Editing a nanobody against a Streptomyces acyl carrier protein

The target is an acyl carrier protein from an unclassified Streptomyces: MSGEPDQYVPKMCEIWGAVLDSPVGPDDDFFTLGGDSLVAVEIEIQVEQRLGLEVDFADFFAAPTPRQLTVTAHARSGGGSQAGAGPGQP

The starting nanobody is: QVQLQESGGGLEQAGDSLRLSCAASGLDSSRSEAGWFRQAPGKEREFVAYISSDGSSTYYTNSVKGRFTISRDNAKNTVYLQMNSLKPEDTAVYYCARFVRLGSSRRGPIQEYWGQGTQVTVSS

Computed backbone of the complex, before any changes:
Amino acid sequence: MSGEPDQYVPKMCEIWGAVLDSPVGPDDDFFTLGGDSLVAVEIEIQVEQRLGLEVDFADFFAAPTPRQLTVTAHARSGGGSQAGAGPGQP
Amino acid sequence: QVQLQESGGGLEQAGDSLRLSCAASGLDSSRSEAGWFRQAPGKEREFVAYISSDGSSTYYTNSVKGRFTISRDNAKNTVYLQMNSLKPEDTAVYYCARFVRLGSSRRGPIQEYWGQGTQVTVSS
């Protein structure tokens, strides 16, 4: 589960694309793509199951692209903390 | 039943300021995350600003950073959007939203509640 966050970005795009039923690029904005809370919860589940990374609902507001979300989720995991919601990113 | 009521929209000139309010009833403000979204004519609804349930975290879309401030007063069950240095591209219907995770699961469904929207029009 460790390594450079860039390794996860293509898989993050794939997960978003599957949930939204549309191609998703690494810098596409979640809300512009039509993301809502239903989509966010499914992405949270798939990211945990497939990538072993934790994503909270608030992260979609702080980091609304697959690249940004990957960086955020990877840092939470690599930072040595347990999984869980923390304060939002600046 | 949950109700959200936006107010404060109007017609402004570029460079002006405007404050939107969103009063909620029927939900526990301290357990809801909140946001402002906007929809310009012919465009998709877009995210504007987010605030966590206790107010400790805020996030903004890039085009409004440094100009807009989201805040909340949980005692009044109200969320605010202070909009400074308005631009014509800020013209839109602004919607407030509340997000409440149901049940005890950290991956449980999230219930969304939306206001009716308030029009903000900024002329040059």
């Amino acid at each position: 589960m460790s390594g450079e966050p860039d390794q996860y970005v293509p898989k993050m795009c794939e997960i978003w694309g599957a949930v939204l039923d549309s191609p998703v690029g690494p810098d596409d904005d979640f809300f512009t793509l039509g993301g809502d809370s239903l989509v966010a919860v499914e992405i949270e589940i798939q990211v945990e199951q497939r990538l072993g990374l934790e994503v909270d609902f608030a992260d979609f507001f702080a980091a609304p692209t697959p690249r940004q979300l990957t960086v955020t989720a990877h840092a939470r995991s690599g930072g040595g903390s347990q999984a869980g919601a923390g304060p939002g990113q600046p | 039943q949950v109700q959200l009521q936006e107010s404060g929209g109007g017609l402004e000139q570029a460079g002006d300021s405007l404050r939107l309010s969103c009063a909620a009833s029927g939900l526990d403000s301290s357990r809801s995350e909140a946001g402002w979204f906007r929809q310009a004519p012919g465009k998709e609804r877009e995210f504007v600003a987010y605030i966590s349930s206790d107010g400790s975290s805020t996030y903004y879309t890039n085009s409004v950073k440094g100009r807009f401030t989201i805040s909340r007063d949980n005692a009044k069950n109200t969320v605010y959007l202070q909009m400074n240095s308005l631009k014509p591209e800020d013209t839109a219907v602004y919607y407030c939203a509340r997000f409440v995770r149901l049940g005890s699961s950290r991956r449980g469904p999230i219930q969304e509640y939306w206001g009716q929207g308030t029009q903000v029009t900024v002329s040059s």

The site is mostly helical, with a hydrophobic patch and an acidic one. On the first, the binder's framework Phe37 and Phe47 cover target Phe31, while its Phe47, Tyr50, Tyr59 and Phe99 gather around target Phe61. On the second, CDR3 arginines 101, 106 and 107 form salt bridges with target Glu44, Glu48 and Glu54. Binder Ile110 and Glu112 hold target Ser37.

Numbering is sequential along each chain, not Kabat or IMGT, and every edit is to the binder. All structures and outcomes here are computed, and none is a bench measurement. Each candidate is compared with the parent sequence, meaning the best design so far.

The first candidate models p.Glu112Tyr, which is predicted to impair binding severely. In the parent sequence, this CDR3 glutamate rests against target Ser37 and hydrogen bonds to both its side chain and its backbone. With tyrosine there is no reliable placement of the binder, perhaps because the ring is too bulky for this polar spot.

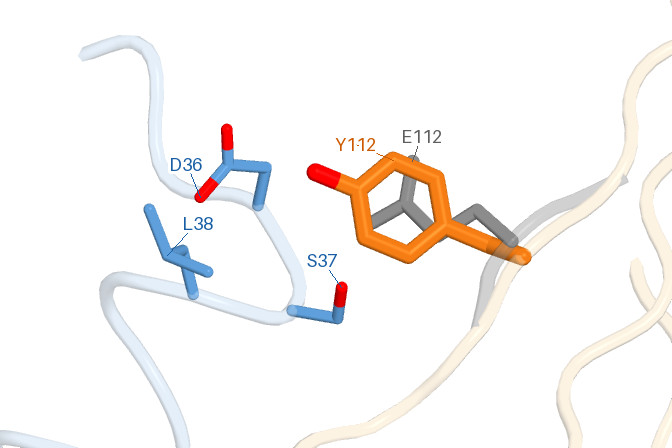
The p.Glu112Tyr edit on the parent's pose, with the old side chain gray, the new one orange, and target Asp36, Ser37 and Leu38 blue. The close-ups each come from a single predicted structure, whose polar contacts are dashed; a bond that most other predictions lack is treated as absent in the text.

For p.Glu33Phe/p.Tyr59Lys, the prediction is a large affinity loss. Glu33 in CDR1 only grazes target Phe57 and Ala58, whereas Tyr59 in CDR2 lies against target Phe61 and Ala62. No dependable complex emerges. Trading a ring for a charge on a hydrophobic surface is a plausible cause, but the two edits are not separated.

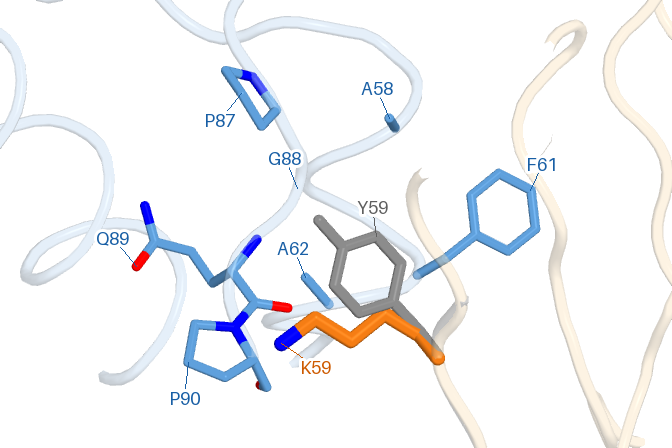
The p.Tyr59Lys edit on the parent's pose, near target Ala58, Phe61 and Ala62.

The binder next receives p.Tyr50Asn/p.Glu112Asp, and the computed outcome is a steep decline. Tyr50 in CDR2 covers target Ala58 and Phe61, which a small polar asparagine would struggle to do, and aspartate shortens the reach toward target Ser37. The binder's position becomes uncertain, and this candidate alone cannot tell us which edit matters.

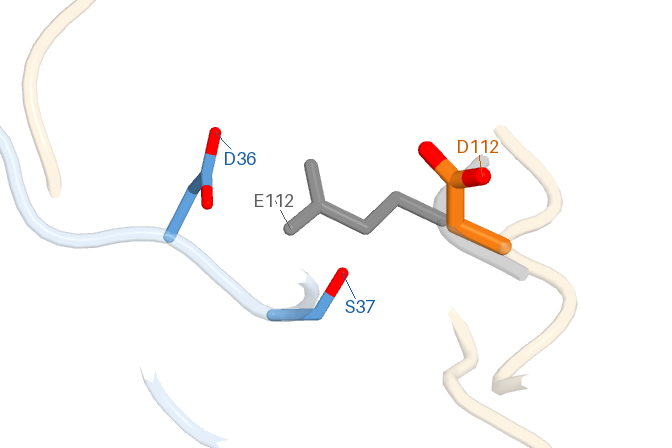
The p.Glu112Asp edit beside target Asp36 and Ser37.

The p.Gly108Ser variant is predicted to perform on par with the parent sequence. Glycine and serine alike just brush target Val41, so this CDR3 position seems to have room for a small side chain without profiting from it. The edit is not kept.

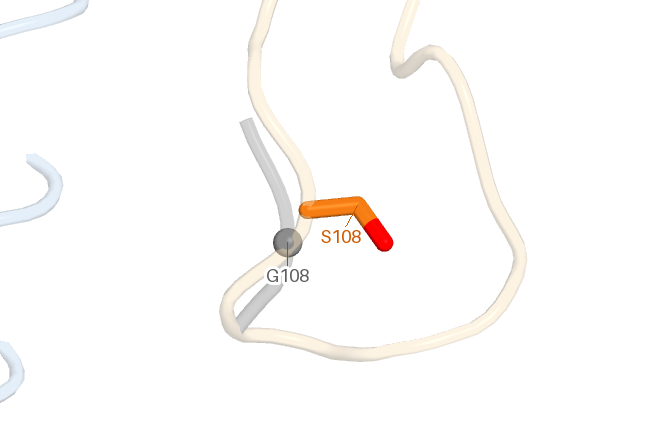
The p.Gly108Ser edit, with no target residue near enough to draw.

Versus the parent sequence, p.Glu112Asp alone is expected to bind about equally well. Aspartate gives up the hydrogen bonds to target Ser37 and hardly reaches it, so those bonds look dispensable, at least while the acid remains. This also points to p.Tyr50Asn as the likely problem in the earlier pair. The parent sequence keeps its glutamate.

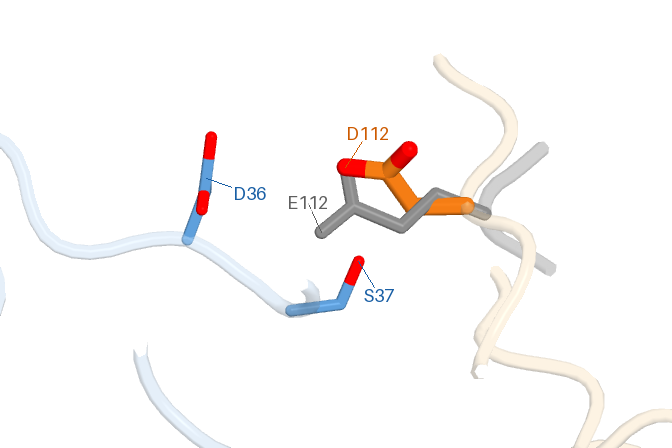
Target Asp36 and Ser37 around the p.Glu112Asp edit.

Modeled next is p.Tyr59His/p.Arg106Ser, which appears to weaken predicted binding. Histidine still meets target Phe61 but loses Ala62. Serine forfeits the arginine's salt bridges to target Glu48 and Glu54, leaving only a glancing contact with Glu44. Either loss could account for the decline.

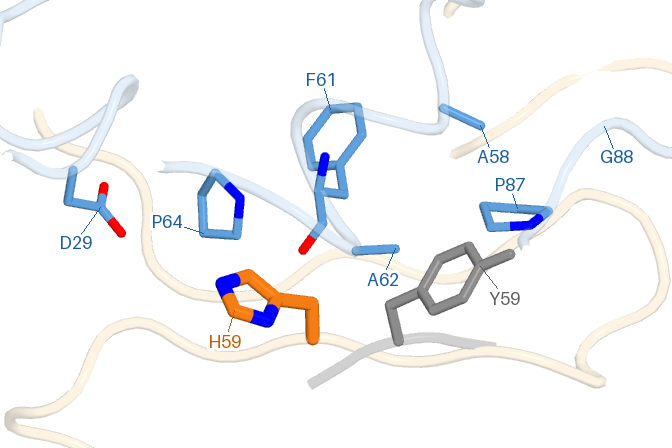
The p.Tyr59His edit near target Ala58, Phe61, Ala62 and Pro64.

For p.Arg106Gly/p.Glu112Ile, a large drop in affinity is predicted. Glycine cannot make the bridges to target Glu48 and Glu54 and may loosen CDR3, while isoleucine brings a greasy branch to the position facing target Ser37. There is no trustworthy bound structure to show which matters more.

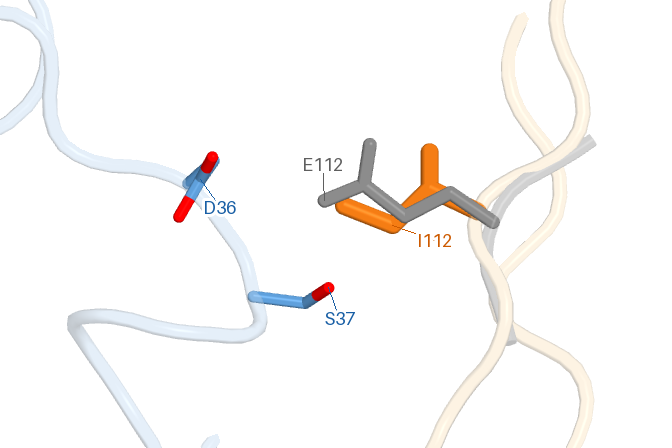
The p.Glu112Ile edit on the parent's pose, beside target Asp36 and Ser37.

The edits p.Tyr59Phe/p.Ile110Phe go in together, and modeled binding falls sharply. Ile110 in CDR3 nestles among target Ser37, Val41 and Phe57, with its backbone hydrogen bonded to Ser37. Phenylalanine may overfill that space, although the hydroxyl lost from binder position 59 could also explain why the candidate finds no convincing fit.

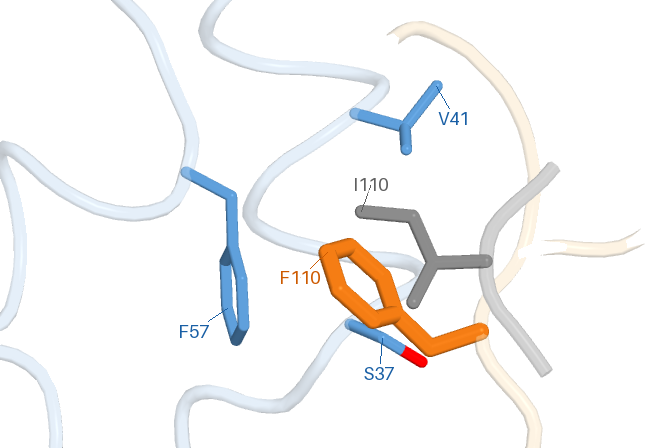
The p.Ile110Phe edit among target Ser37, Val41 and Phe57.

The p.Ile110Pro/p.Glu112Pro variant is computed to perform far worse than the parent sequence. Both original residues hydrogen bond to target Ser37, and with the prolines the complex is no longer well defined. Proline lacks a backbone NH and restricts the chain's geometry, so two of them probably distort this stretch of CDR3.

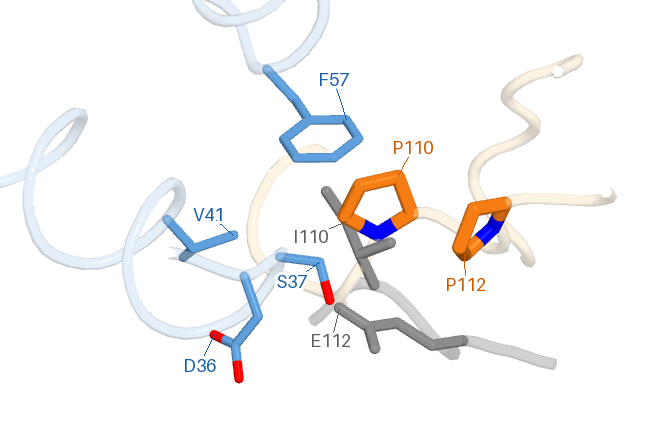
The p.Ile110Pro/p.Glu112Pro edits with target Asp36, Ser37, Val41 and Phe57.

Compared with the parent sequence, p.Arg107Tyr is predicted to bind better. The arginine forms salt bridges with target Glu44 and Glu48 and a hydrogen bond to the Val55 backbone. Tyrosine instead lies along target Glu44, Ile45 and Glu48 and hydrogen bonds to Glu48, while binder Arg106 loses its own bridge to Glu48. The likely lesson is that an acidic helix also offers nonpolar surface, here an isoleucine and the glutamates' methylene groups, which suits a ring with a polar tip. This candidate becomes the parent sequence.

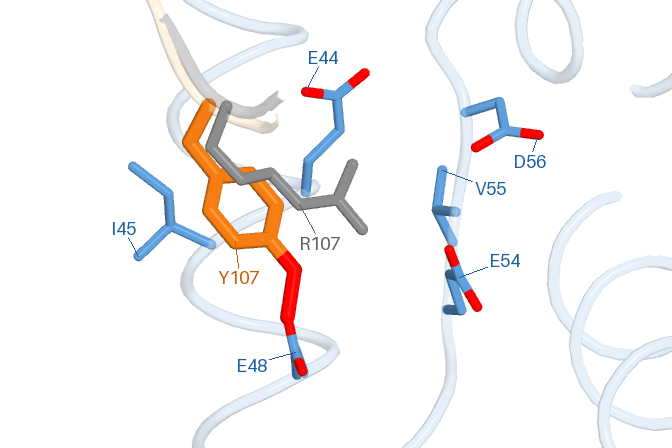
The p.Arg107Tyr edit with target Glu44, Ile45, Glu48 and Val55.

Now p.Tyr107Arg/p.Glu112Ile is modeled, and it is expected to impair binding badly. The tyrosine's helix packing and the glutamate's bonds to target Ser37 are removed, and the binder cannot be placed with any certainty. Because the reversion makes this simply the starting nanobody plus p.Glu112Ile, the isoleucine appears sufficient to unsettle the complex.

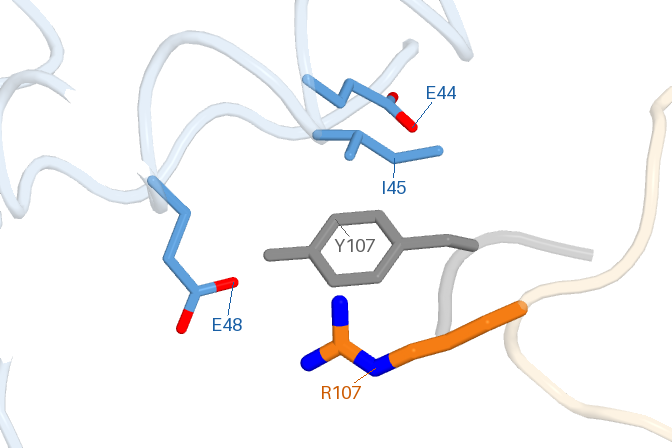
The p.Tyr107Arg edit on the parent's pose, by target Glu44, Ile45 and Glu48.

With p.Tyr50Leu/p.Tyr59Phe, the forecast is a major affinity loss. The two tyrosines together cover target Ala58, Phe61 and Ala62, and their replacements yield no credible bound arrangement. Hydrophobicity alone seems insufficient here. The ring at binder position 50 or either hydroxyl could be what is missed.

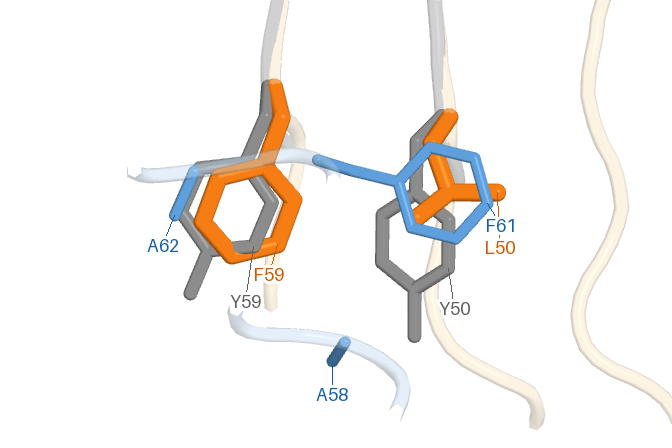
The p.Tyr50Leu/p.Tyr59Phe edits on the parent's pose, over target Ala58, Phe61 and Ala62.

The binder then takes p.Phe99Tyr/p.Arg106Lys, and the predicted outcome is an improvement. Tyr99 in CDR3 sits against target Phe57 and Phe61, just as phenylalanine does. In the parent sequence, Arg106 now bridges target Glu54 and Asp56 and hydrogen bonds to the Val55 backbone, whereas lysine keeps only the packing and salt bridge with Glu54. Binder Glu112 also ends up near the like charge of target Asp36. These contacts do not explain the gain, and neither edit can be credited alone. Both carry forward into the new parent sequence.

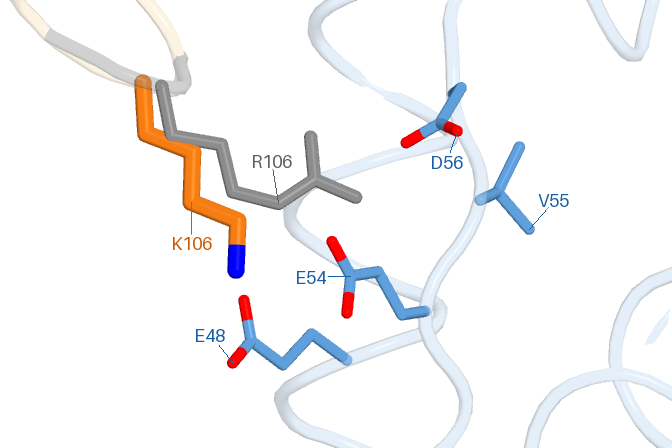
The p.Arg106Lys edit with target Glu48, Glu54, Val55 and Asp56.

The p.Tyr50Asp variant performs much worse than the parent sequence in the prediction. The ring covering target Ala58 and Phe61 gives way to a short, charged side chain that is costly to bury, and no clear binding mode remains. Together with the asparagine and leucine candidates, this suggests the position needs a large aromatic.

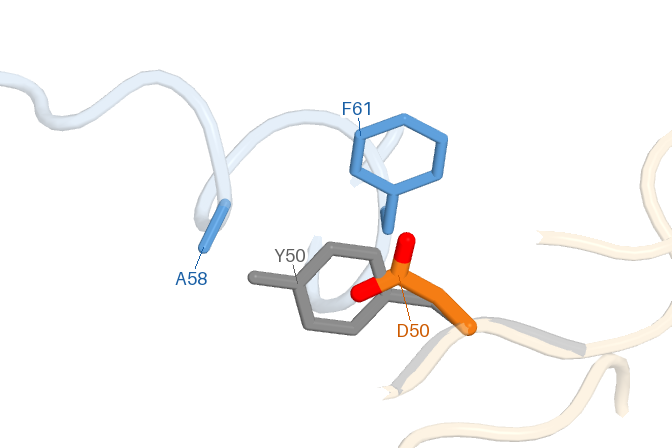
The p.Tyr50Asp edit on the parent's pose, facing target Ala58 and Phe61.

Relative to the parent sequence, p.Ile110Thr is expected to bind far more weakly. Threonine keeps the branched shape but is smaller and polar, so it probably covers target Val41 and Phe57 poorly. The modeled complex is too uncertain to show new contacts.

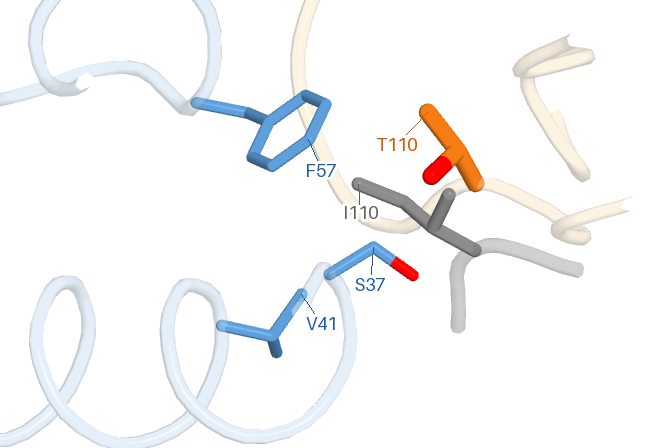
The p.Ile110Thr edit among target Ser37, Val41 and Phe57.

When p.Tyr59Asn is modeled, predicted binding suffers greatly. Asparagine still touches target Ala62 but loses Phe61. Binder Glu112 is no longer close to target Asp36, yet any relief of repulsion fails to compensate. The ring's contact with target Phe61 looks like an important part of what Tyr59 supplies.

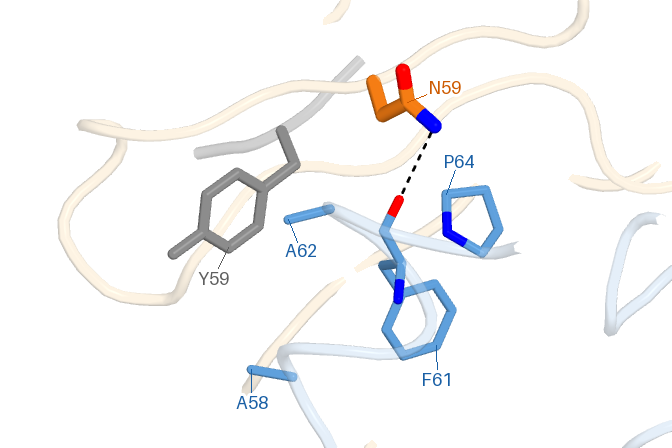
The p.Tyr59Asn edit near target Ala58, Phe61, Ala62 and Pro64.

The best design overall is the starting nanobody with p.Phe99Tyr/p.Arg106Lys/p.Arg107Tyr. It is predicted to bind better than the start, with moderate confidence in the modeled interface.

Its sequence is: QVQLQESGGGLEQAGDSLRLSCAASGLDSSRSEAGWFRQAPGKEREFVAYISSDGSSTYYTNSVKGRFTISRDNAKNTVYLQMNSLKPEDTAVYYCARYVRLGSSKYGPIQEYWGQGTQVTVSS

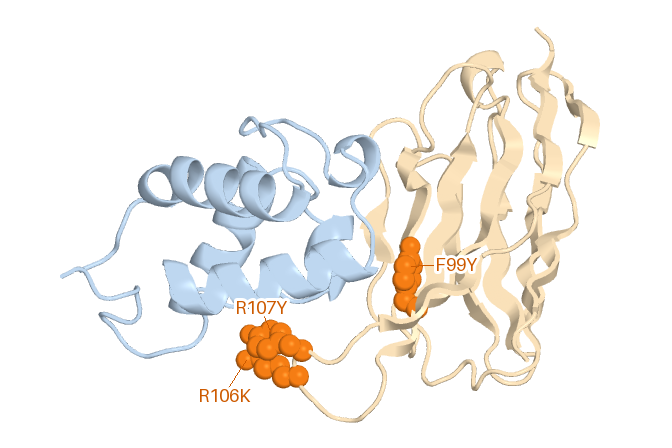
The final complex, with the target pale blue, the binder pale orange and the side chains that differ from the start as orange spheres.

Against this target, the predictions favor an aromatic cluster around target Phe61, formed by binder Phe37, Phe47, Tyr50, Tyr59 and Tyr99. Keep tyrosine at binder positions 50 and 59, since every candidate replacing either fares worse, and especially avoid small polar or charged residues there. Near target Ser37, they favor isoleucine at binder position 110 and an acid at 112, where glutamate and aspartate do about equally well. Candidates with threonine, phenylalanine or proline at 110, or tyrosine, isoleucine or proline at 112, are strongly disfavored.

On the acidic patch, the favored design mixes charge with packing. Binder Arg101 pairs with target Glu44 and binder Lys106 with target Glu54, but at binder position 107 a tyrosine lying along the helix is predicted to do better than another salt-bridging arginine.